The nanobody covered a largely acidic surface on a glyoxalase from Bacillota. Helices and loops both contributed to this site, where glutamates and aspartates lay among nonpolar phenylalanine, valine and methionine side chains, beside the end of the target chain.

Target sequence: MYDKLTIKAFLDNQLKLFPEKVAEDEQEAAEFLEDVCATVCKNKKEVMEYLEDAMDISGMSEEEILSSEEVFAIGDGRYLIVEG

Starting nanobody sequence: EVQLVESGGGVVQPGGSLRLSCAASGFTVSSALMYWYRQAAGIERELIASIERVGPIHYVKSVKGRFTISRDNSENTMYLQMNSLRAEDTGLYYCATALKYPGSPTYEWHWGQGTLVTVSS

Folding the sequences together gives this model.
């Protein structure tokens, strides 16, 4: 399951990736993240490793990768990846 | 060129069923994240179901247990089977995909034009 900080990071920032809200509250956000099997990365290095395996990030700087629409900063140094 | 064309909408009585189709071209449905959205008159579009490349499926609470999303890779088509329809299911139903090209930090959203579902007695 996802902790409260992770759920809130998605709930508050979902419109970065989605054109309309997919979740209106923390319960809906948690259900969405579970259903789509969203990944939590412990740090920037894990984000780079995950996206290199899952997506083509060739030619992107670290800054570009971390600012990608599927990457959500949790606020405590961790990151949530939600594919669009 | 990416295109999505919805079909299968119509008028149905409460408790009835409809099957919507989303025919795709310009990409392969089995390798994309695919979505069904709906829009009732006077309100913002809402996500109702999604299907991931490798099979994870999400339904919003209001349709879970009544609607089933699926795809047929040989026809490059996604479906939405809608059972036990209610008046509040009335709306314009859109299929969508979000495509991310190599080297891009952003997704390109592509939408069909929608198919109308009316549930009324």
């Amino acid at each position: 399951m996802y902790d409260k900080l992770t759920i809130k990071a998605f709930l508050d920032n979902q419109l970065k990736l989605f054109p309309e809200k997919v979740a209106e509250d923390e319960q809906e956000a948690a259900e969405f993240l579970e259903d789509v099997c969203a990944t939590v990365c412990k740090n920037k290095k894990e984000v780079m490793e995950y996206l290199e395996d899952a997506m083509d990030i060739s030619g992107m700087s670290e800054e570009e990768i971390l600012s990608s629409e599927e990457v959500f900063a949790i606020g405590d140094g961790r990151y949530l990846i939600v594919e669009g | 060129e990416v295109q999505l064309v919805e079909s299968g909408g119509g008028v149905v009585q409460p408790g009835g069923s409809l099957r919507l189709s989303c025919a795709a071209s310009g990409f392969t449905v089995s390798s994309a994240l695919m979505y069904w959205y709906r829009q009732a008159a006077g309100i913002e579009r809402e996500l109702i179901a999604s299907i991931e490349r490798v099979g994870p499926i999400h339904y919003v609470k209001s349709v879970k247990g009544r609607f089933t999303i699926s795809r047929d890779n040989s026809e490059n088509t996604m479906y939405l089977q809608m059972n036990s329809l209610r008046a509040e299911d009335t709306g314009l139903y859109y299929c969508a995909t979000a495509l991310k090209y190599p080297g891009s930090p952003t997704y390109e959203w592509h939408w069909g034009q929608g198919t109308l579902v009316t549930v009324s007695s």

All structures and changes in binding described here were computed, not measured. Residues are numbered sequentially along each chain, without an antibody scheme. Each candidate carried one or two swaps in the nanobody and was compared with the current lead, the best design up to that point.

I57K+P105F was predicted to bind far worse than the starting design. Ile57 in CDR2 had only grazed target Asp35, while Pro105 in CDR3 had rested on target Met60 and Ser68 and shared a backbone hydrogen bond with Glu69. No reliable complex emerged, and neither swap could be blamed alone.

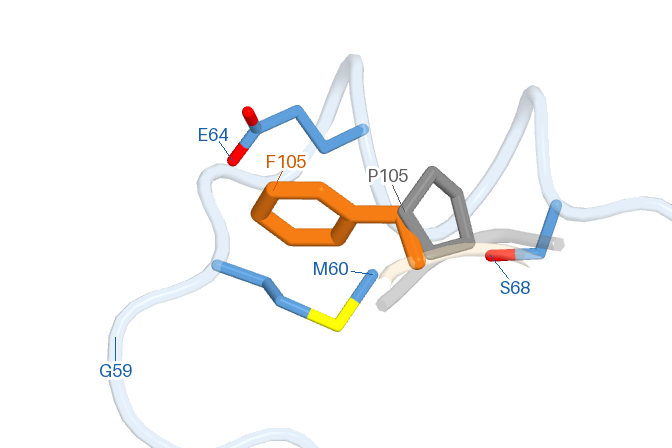
P105F overlaid on the earlier pose, with the old side chain gray, the new one orange, and target Met60, Glu64 and Ser68 blue. These views use one predicted model apiece and draw its polar contacts as dashes; a bond that most other predictions lack is treated as absent in the text.

G103W was expected to reduce affinity sharply. Gly103 in CDR3 had bonded backbone to backbone with target Asp56, and the variant could not be placed with confidence. The large indole may have been too much for this part of the loop.

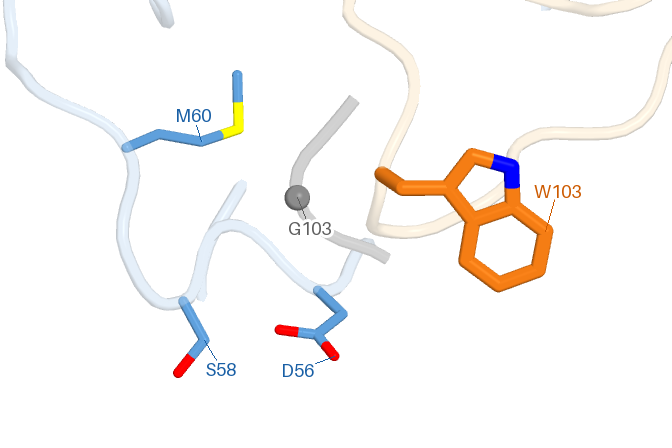
G103W overlaid on the earlier pose, near target Asp56, Ser58 and Met60.

With P105Y, the nanobody was predicted to bind worse. Tyrosine preserved proline's contacts with target Met60, Ser68 and Glu69, but binder Lys100 stopped packing against target Glu70, and framework Glu44 parted from target Glu20. Added bulk may have shifted the fit.

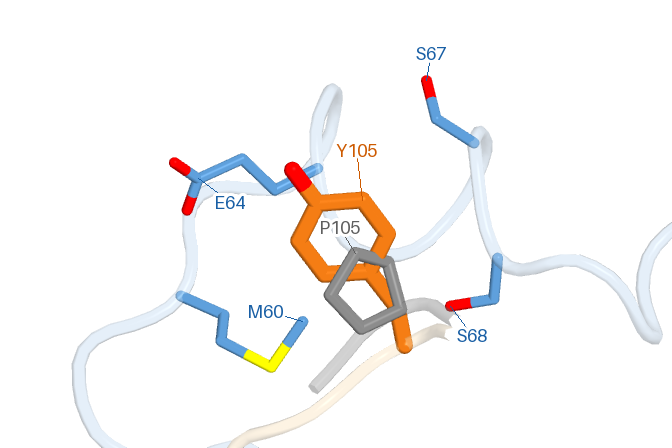
P105Y beside target Met60, Glu64, Ser67 and Ser68.

T106K was predicted to bind far worse. Thr106 in CDR3 had leaned on target Glu69, and lysine gave no dependable pose. A positive charge might seem suited to that neighbour, so the contacts did not explain the result.

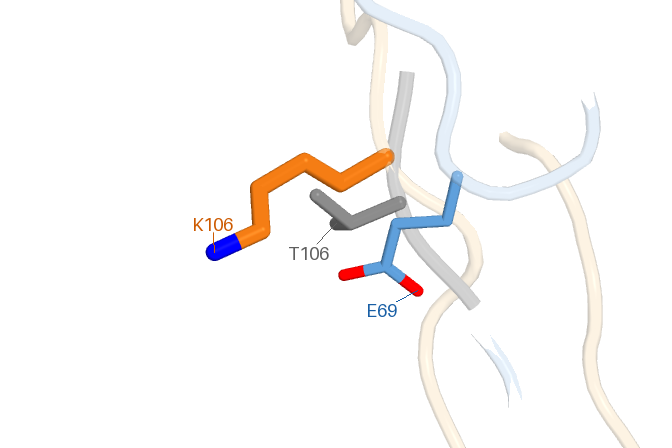
T106K next to target Glu69.

L33P+K100R was expected to enhance affinity and became the current lead. In CDR1, proline kept leucine's contact with target Gly84 but gave up Glu83. In CDR3, arginine retained lysine's packing on target Met55 and Glu70 and its salt bridge to the latter, adding a hydrogen bond to Ser68. The broader hydrogen-bonding reach of the guanidinium group may have helped, although neither swap was tested separately.

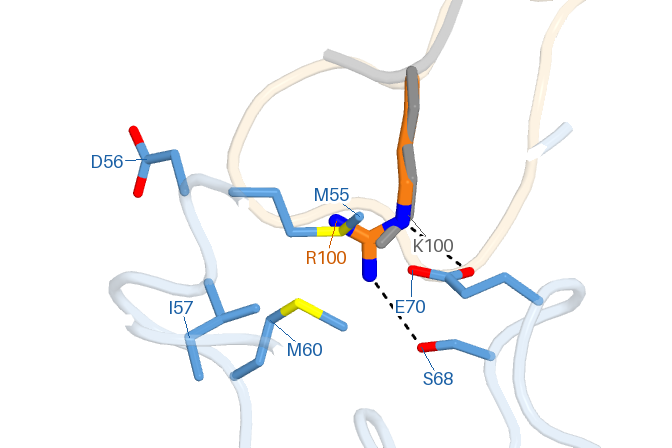
K100R among target Met55, Ser68 and Glu70.

Made on this new lead, W109L was predicted to bind much worse. Trp109 in CDR3 had covered target Phe18 and Pro19 and donated a hydrogen bond to the Leu17 backbone. Leucine, which is smaller and has no side-chain donor, yielded no convincing complex.

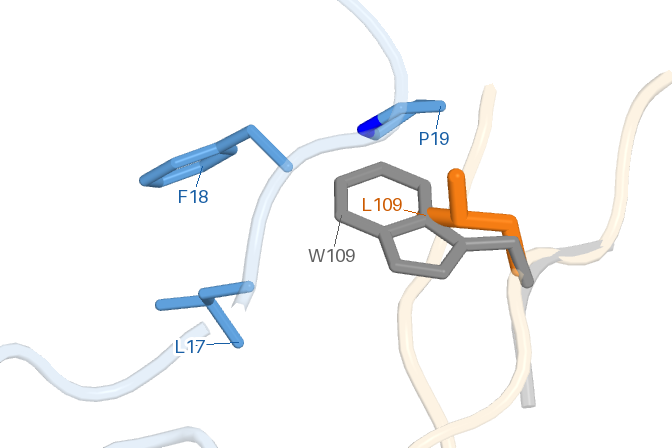
W109L overlaid on the earlier pose, by target Leu17, Phe18 and Pro19.

Y107R was predicted to bind better and was carried forward with L33P+K100R. Tyr107 in CDR3 had lain against target Leu17, Glu70 and Gly84. Arginine kept the Leu17 packing and the main-chain hydrogen bond to target Glu69, while adding a salt bridge to Glu69 and a hydrogen bond to the Leu17 backbone. These gains apparently outweighed losses that included the bond from binder Tyr35 to target Gly84.

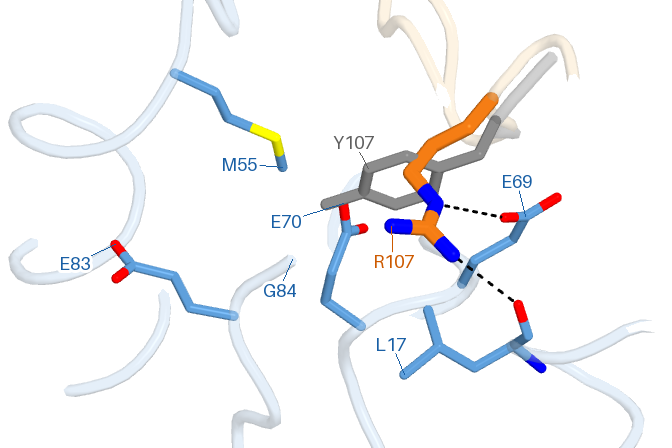
Y107R with target Leu17, Glu69, Glu70 and Gly84.

R100L was expected to reduce affinity relative to the updated lead. Leucine still touched target Met55 but could not form the salt bridge to Glu70, and binder Arg107 also lost its bridge to target Glu69. Nonpolar packing alone seemed insufficient here.

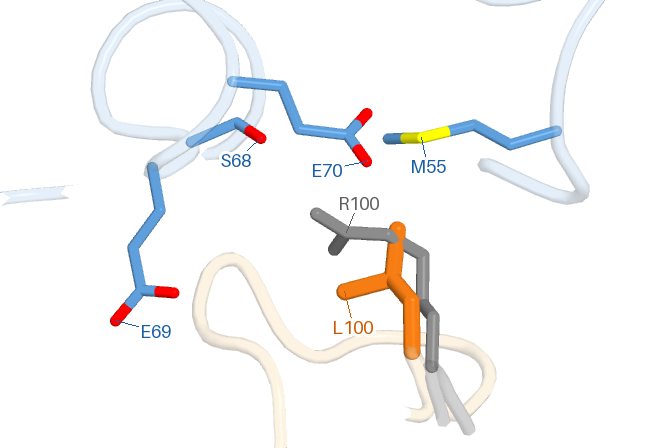
R100L near target Met55, Glu69 and Glu70.

P56F left predicted binding about the same and was not adopted. In CDR2, phenylalanine sat against target Val36 and Cys37 just as proline had, suggesting that the larger ring found little more to grip.

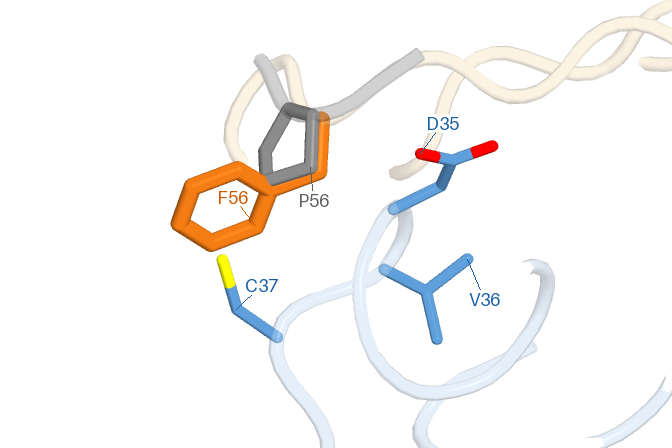
P56F beside target Asp35, Val36 and Cys37.

The R100Y+W109I candidate was predicted to bind far worse. Tyr100 packed on target Met55 and Glu70, but hydrogen bonds to Ser68 and the Glu70 backbone replaced the salt bridge. Ile109 made no lasting contact where tryptophan had covered target Phe18 and Pro19. Either loss could have contributed.

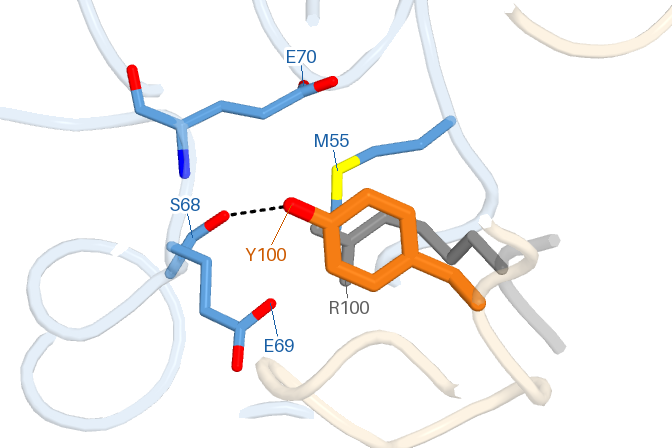
R100Y among target Met55, Ser68 and Glu70.

H58L was expected to reduce affinity greatly. Leucine kept this CDR2 position against target Phe32 and Asp35 but lacked histidine's hydrogen bond to Asp35, probably leaving the carboxylate with an unsuitable nonpolar neighbour. Losses elsewhere included the salt bridge from binder Arg53 to target Glu83.

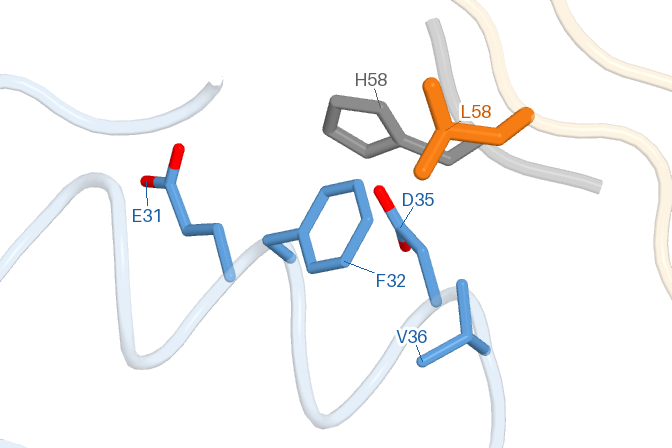
H58L with target Glu31, Phe32, Asp35 and Val36.

E52Y+P56N, both in CDR2, was predicted to bind worse. Tyr52 kept glutamate's contact with target Val36 and exchanged Gly84 for Glu83. Asn56 stayed against target Val36 and Cys37 and added a hydrogen bond to the Val36 backbone. These contacts offered no clear reason for the decline.

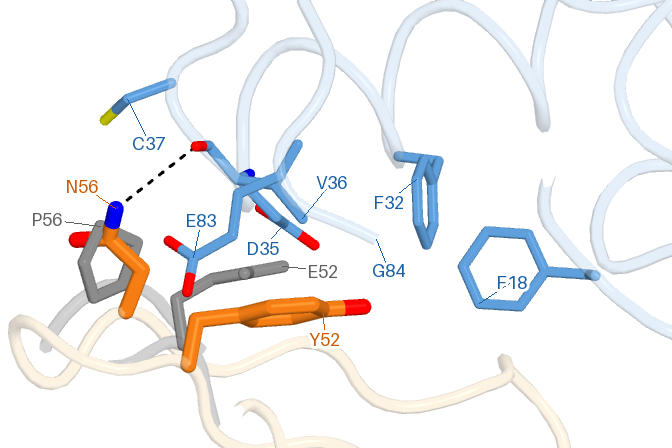
E52Y+P56N near target Val36, Cys37, Glu83 and Gly84.

For R100I, predicted binding was far worse. Isoleucine only brushed target Met55 and Glu70, where arginine had packed and paired its charge, and binder Arg107 lost its salt bridge to target Glu69. Branching close to the backbone may have made isoleucine a poorer fit than leucine.

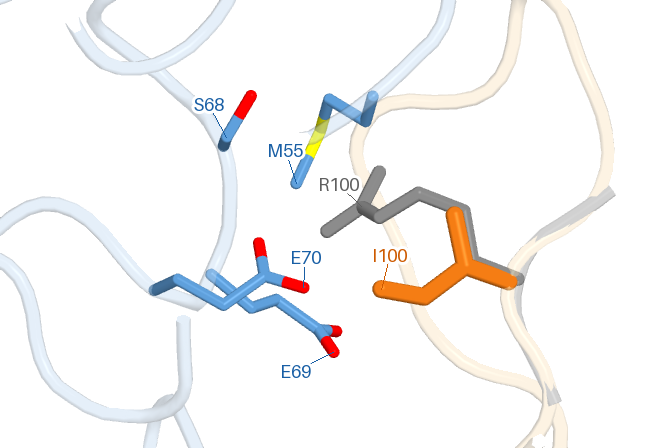
R100I beside target Met55, Glu69 and Glu70.

G103H+P105N was expected to leave affinity essentially unchanged, so the current lead stood. Gly103 had made only glancing contacts in this lead, whereas histidine bonded to the backbone of target Ser58. Asn105 traded packing on target Met60 for Ser68, hydrogen-bonded to Ser67 and preserved the backbone bond with Glu69. Loss of the bridge from binder Arg53 to target Glu83 may have offset the new bonds.

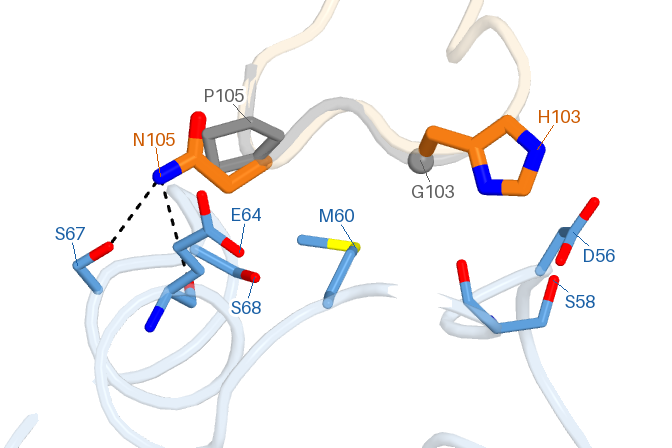
G103H+P105N with target Ser58, Met60, Ser67 and Ser68.

W109L, now made alongside Arg107, was again predicted to bind far worse, with no trustworthy pose. In this lead Trp109 had packed on target Phe18 and Pro19 without bonding to Leu17, which pointed to its broad aromatic face as the important feature.

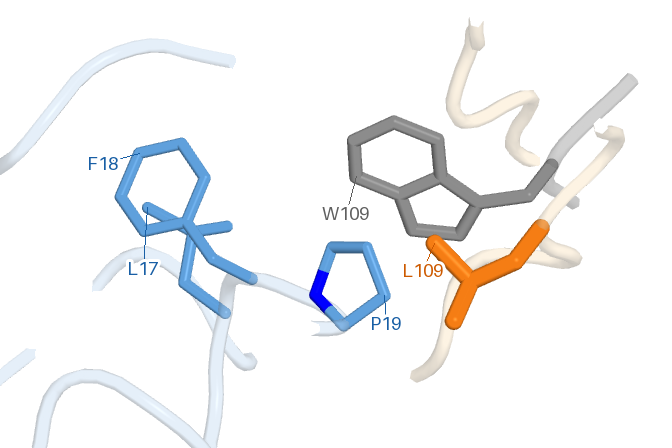
W109L next to target Leu17, Phe18 and Pro19.

P102R+R107V was expected to reduce affinity. Arg102 in CDR3 added a salt bridge to target Asp56, which proline had simply touched. Val107 kept the packing on target Leu17 and the main-chain bond to Glu69, but lost arginine's salt bridge and its hydrogen bond to Leu17. The new charge pair apparently could not compensate, though the two effects were not separated.

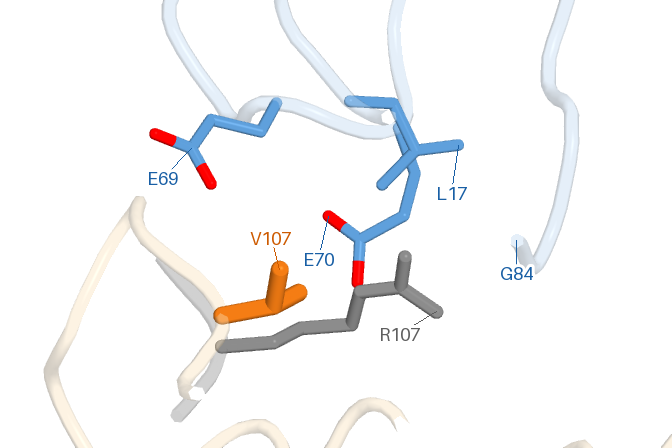
R107V among target Leu17, Glu69, Glu70 and Gly84.

T106L was predicted to bind about as well as the current lead and was not retained. Leucine rested on target Glu69 as threonine had, while contacts around target Glu83 and Gly84 rearranged and binder Arg53 lost its salt bridge. This tolerance suggested that lysine's earlier penalty arose from its charge or length rather than the missing hydroxyl.

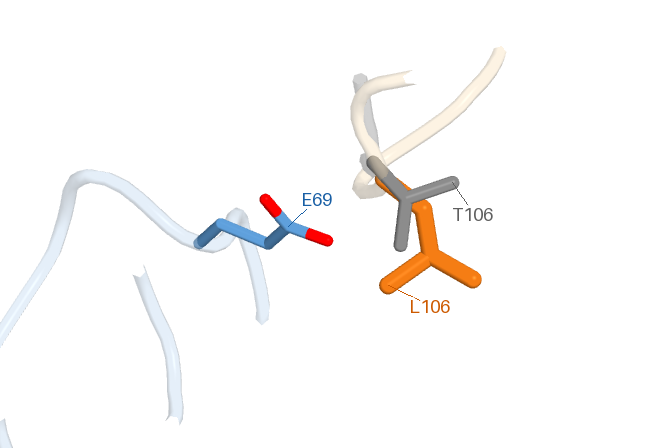
T106L beside target Glu69.

R100P was predicted to bind worse. Proline held no stable contact with the target, giving up both Met55 and Glu70, and the bridge from binder Arg53 to target Glu83 also disappeared. This again suggested a preference for a long, positive side chain.

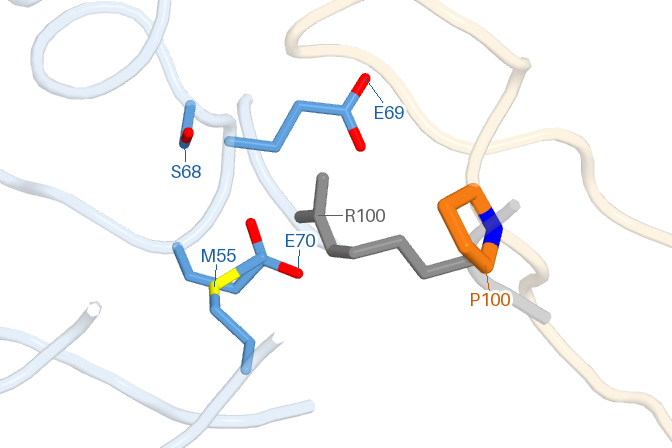
R100P near target Met55, Ser68, Glu69 and Glu70.

The best design overall was L33P+K100R+Y107R, which was predicted to bind far better than the start and had a confidently modelled interface.

Final nanobody sequence: EVQLVESGGGVVQPGGSLRLSCAASGFTVSSAPMYWYRQAAGIERELIASIERVGPIHYVKSVKGRFTISRDNSENTMYLQMNSLRAEDTGLYYCATALRYPGSPTREWHWGQGTLVTVSS

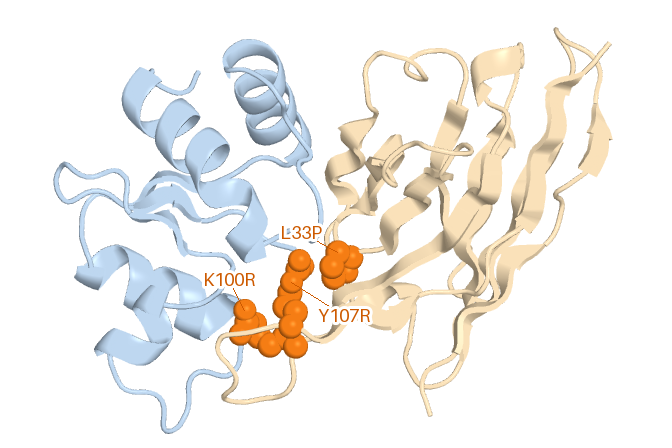
The final complex, with the target pale blue, the nanobody pale orange and the side chains of L33P+K100R+Y107R as orange spheres.

The predictions favored a binder that met this acidic surface with precisely placed positive charges in CDR3. Arg100 packed on target Met55 and paired with Glu70, while Arg107 linked target Leu17 and Glu69. They also favored the broad ring of Trp109 over target Phe18 and Pro19, and the hydrogen-bonding His58 against target Asp35. Pro33 accompanied the improvement, but its own contribution remained unknown. The binder had some latitude, tolerating phenylalanine at 56, leucine at 106 and the combination G103H+P105N without predicted gain. The swaps to avoid were uncharged residues at 100, aliphatic replacements for Trp109 or His58, tryptophan at 103, and probably aromatic rings at 105 and valine at 107. Positive charge was not favored everywhere, since lysine at 106 was strongly penalized even beside a target glutamate.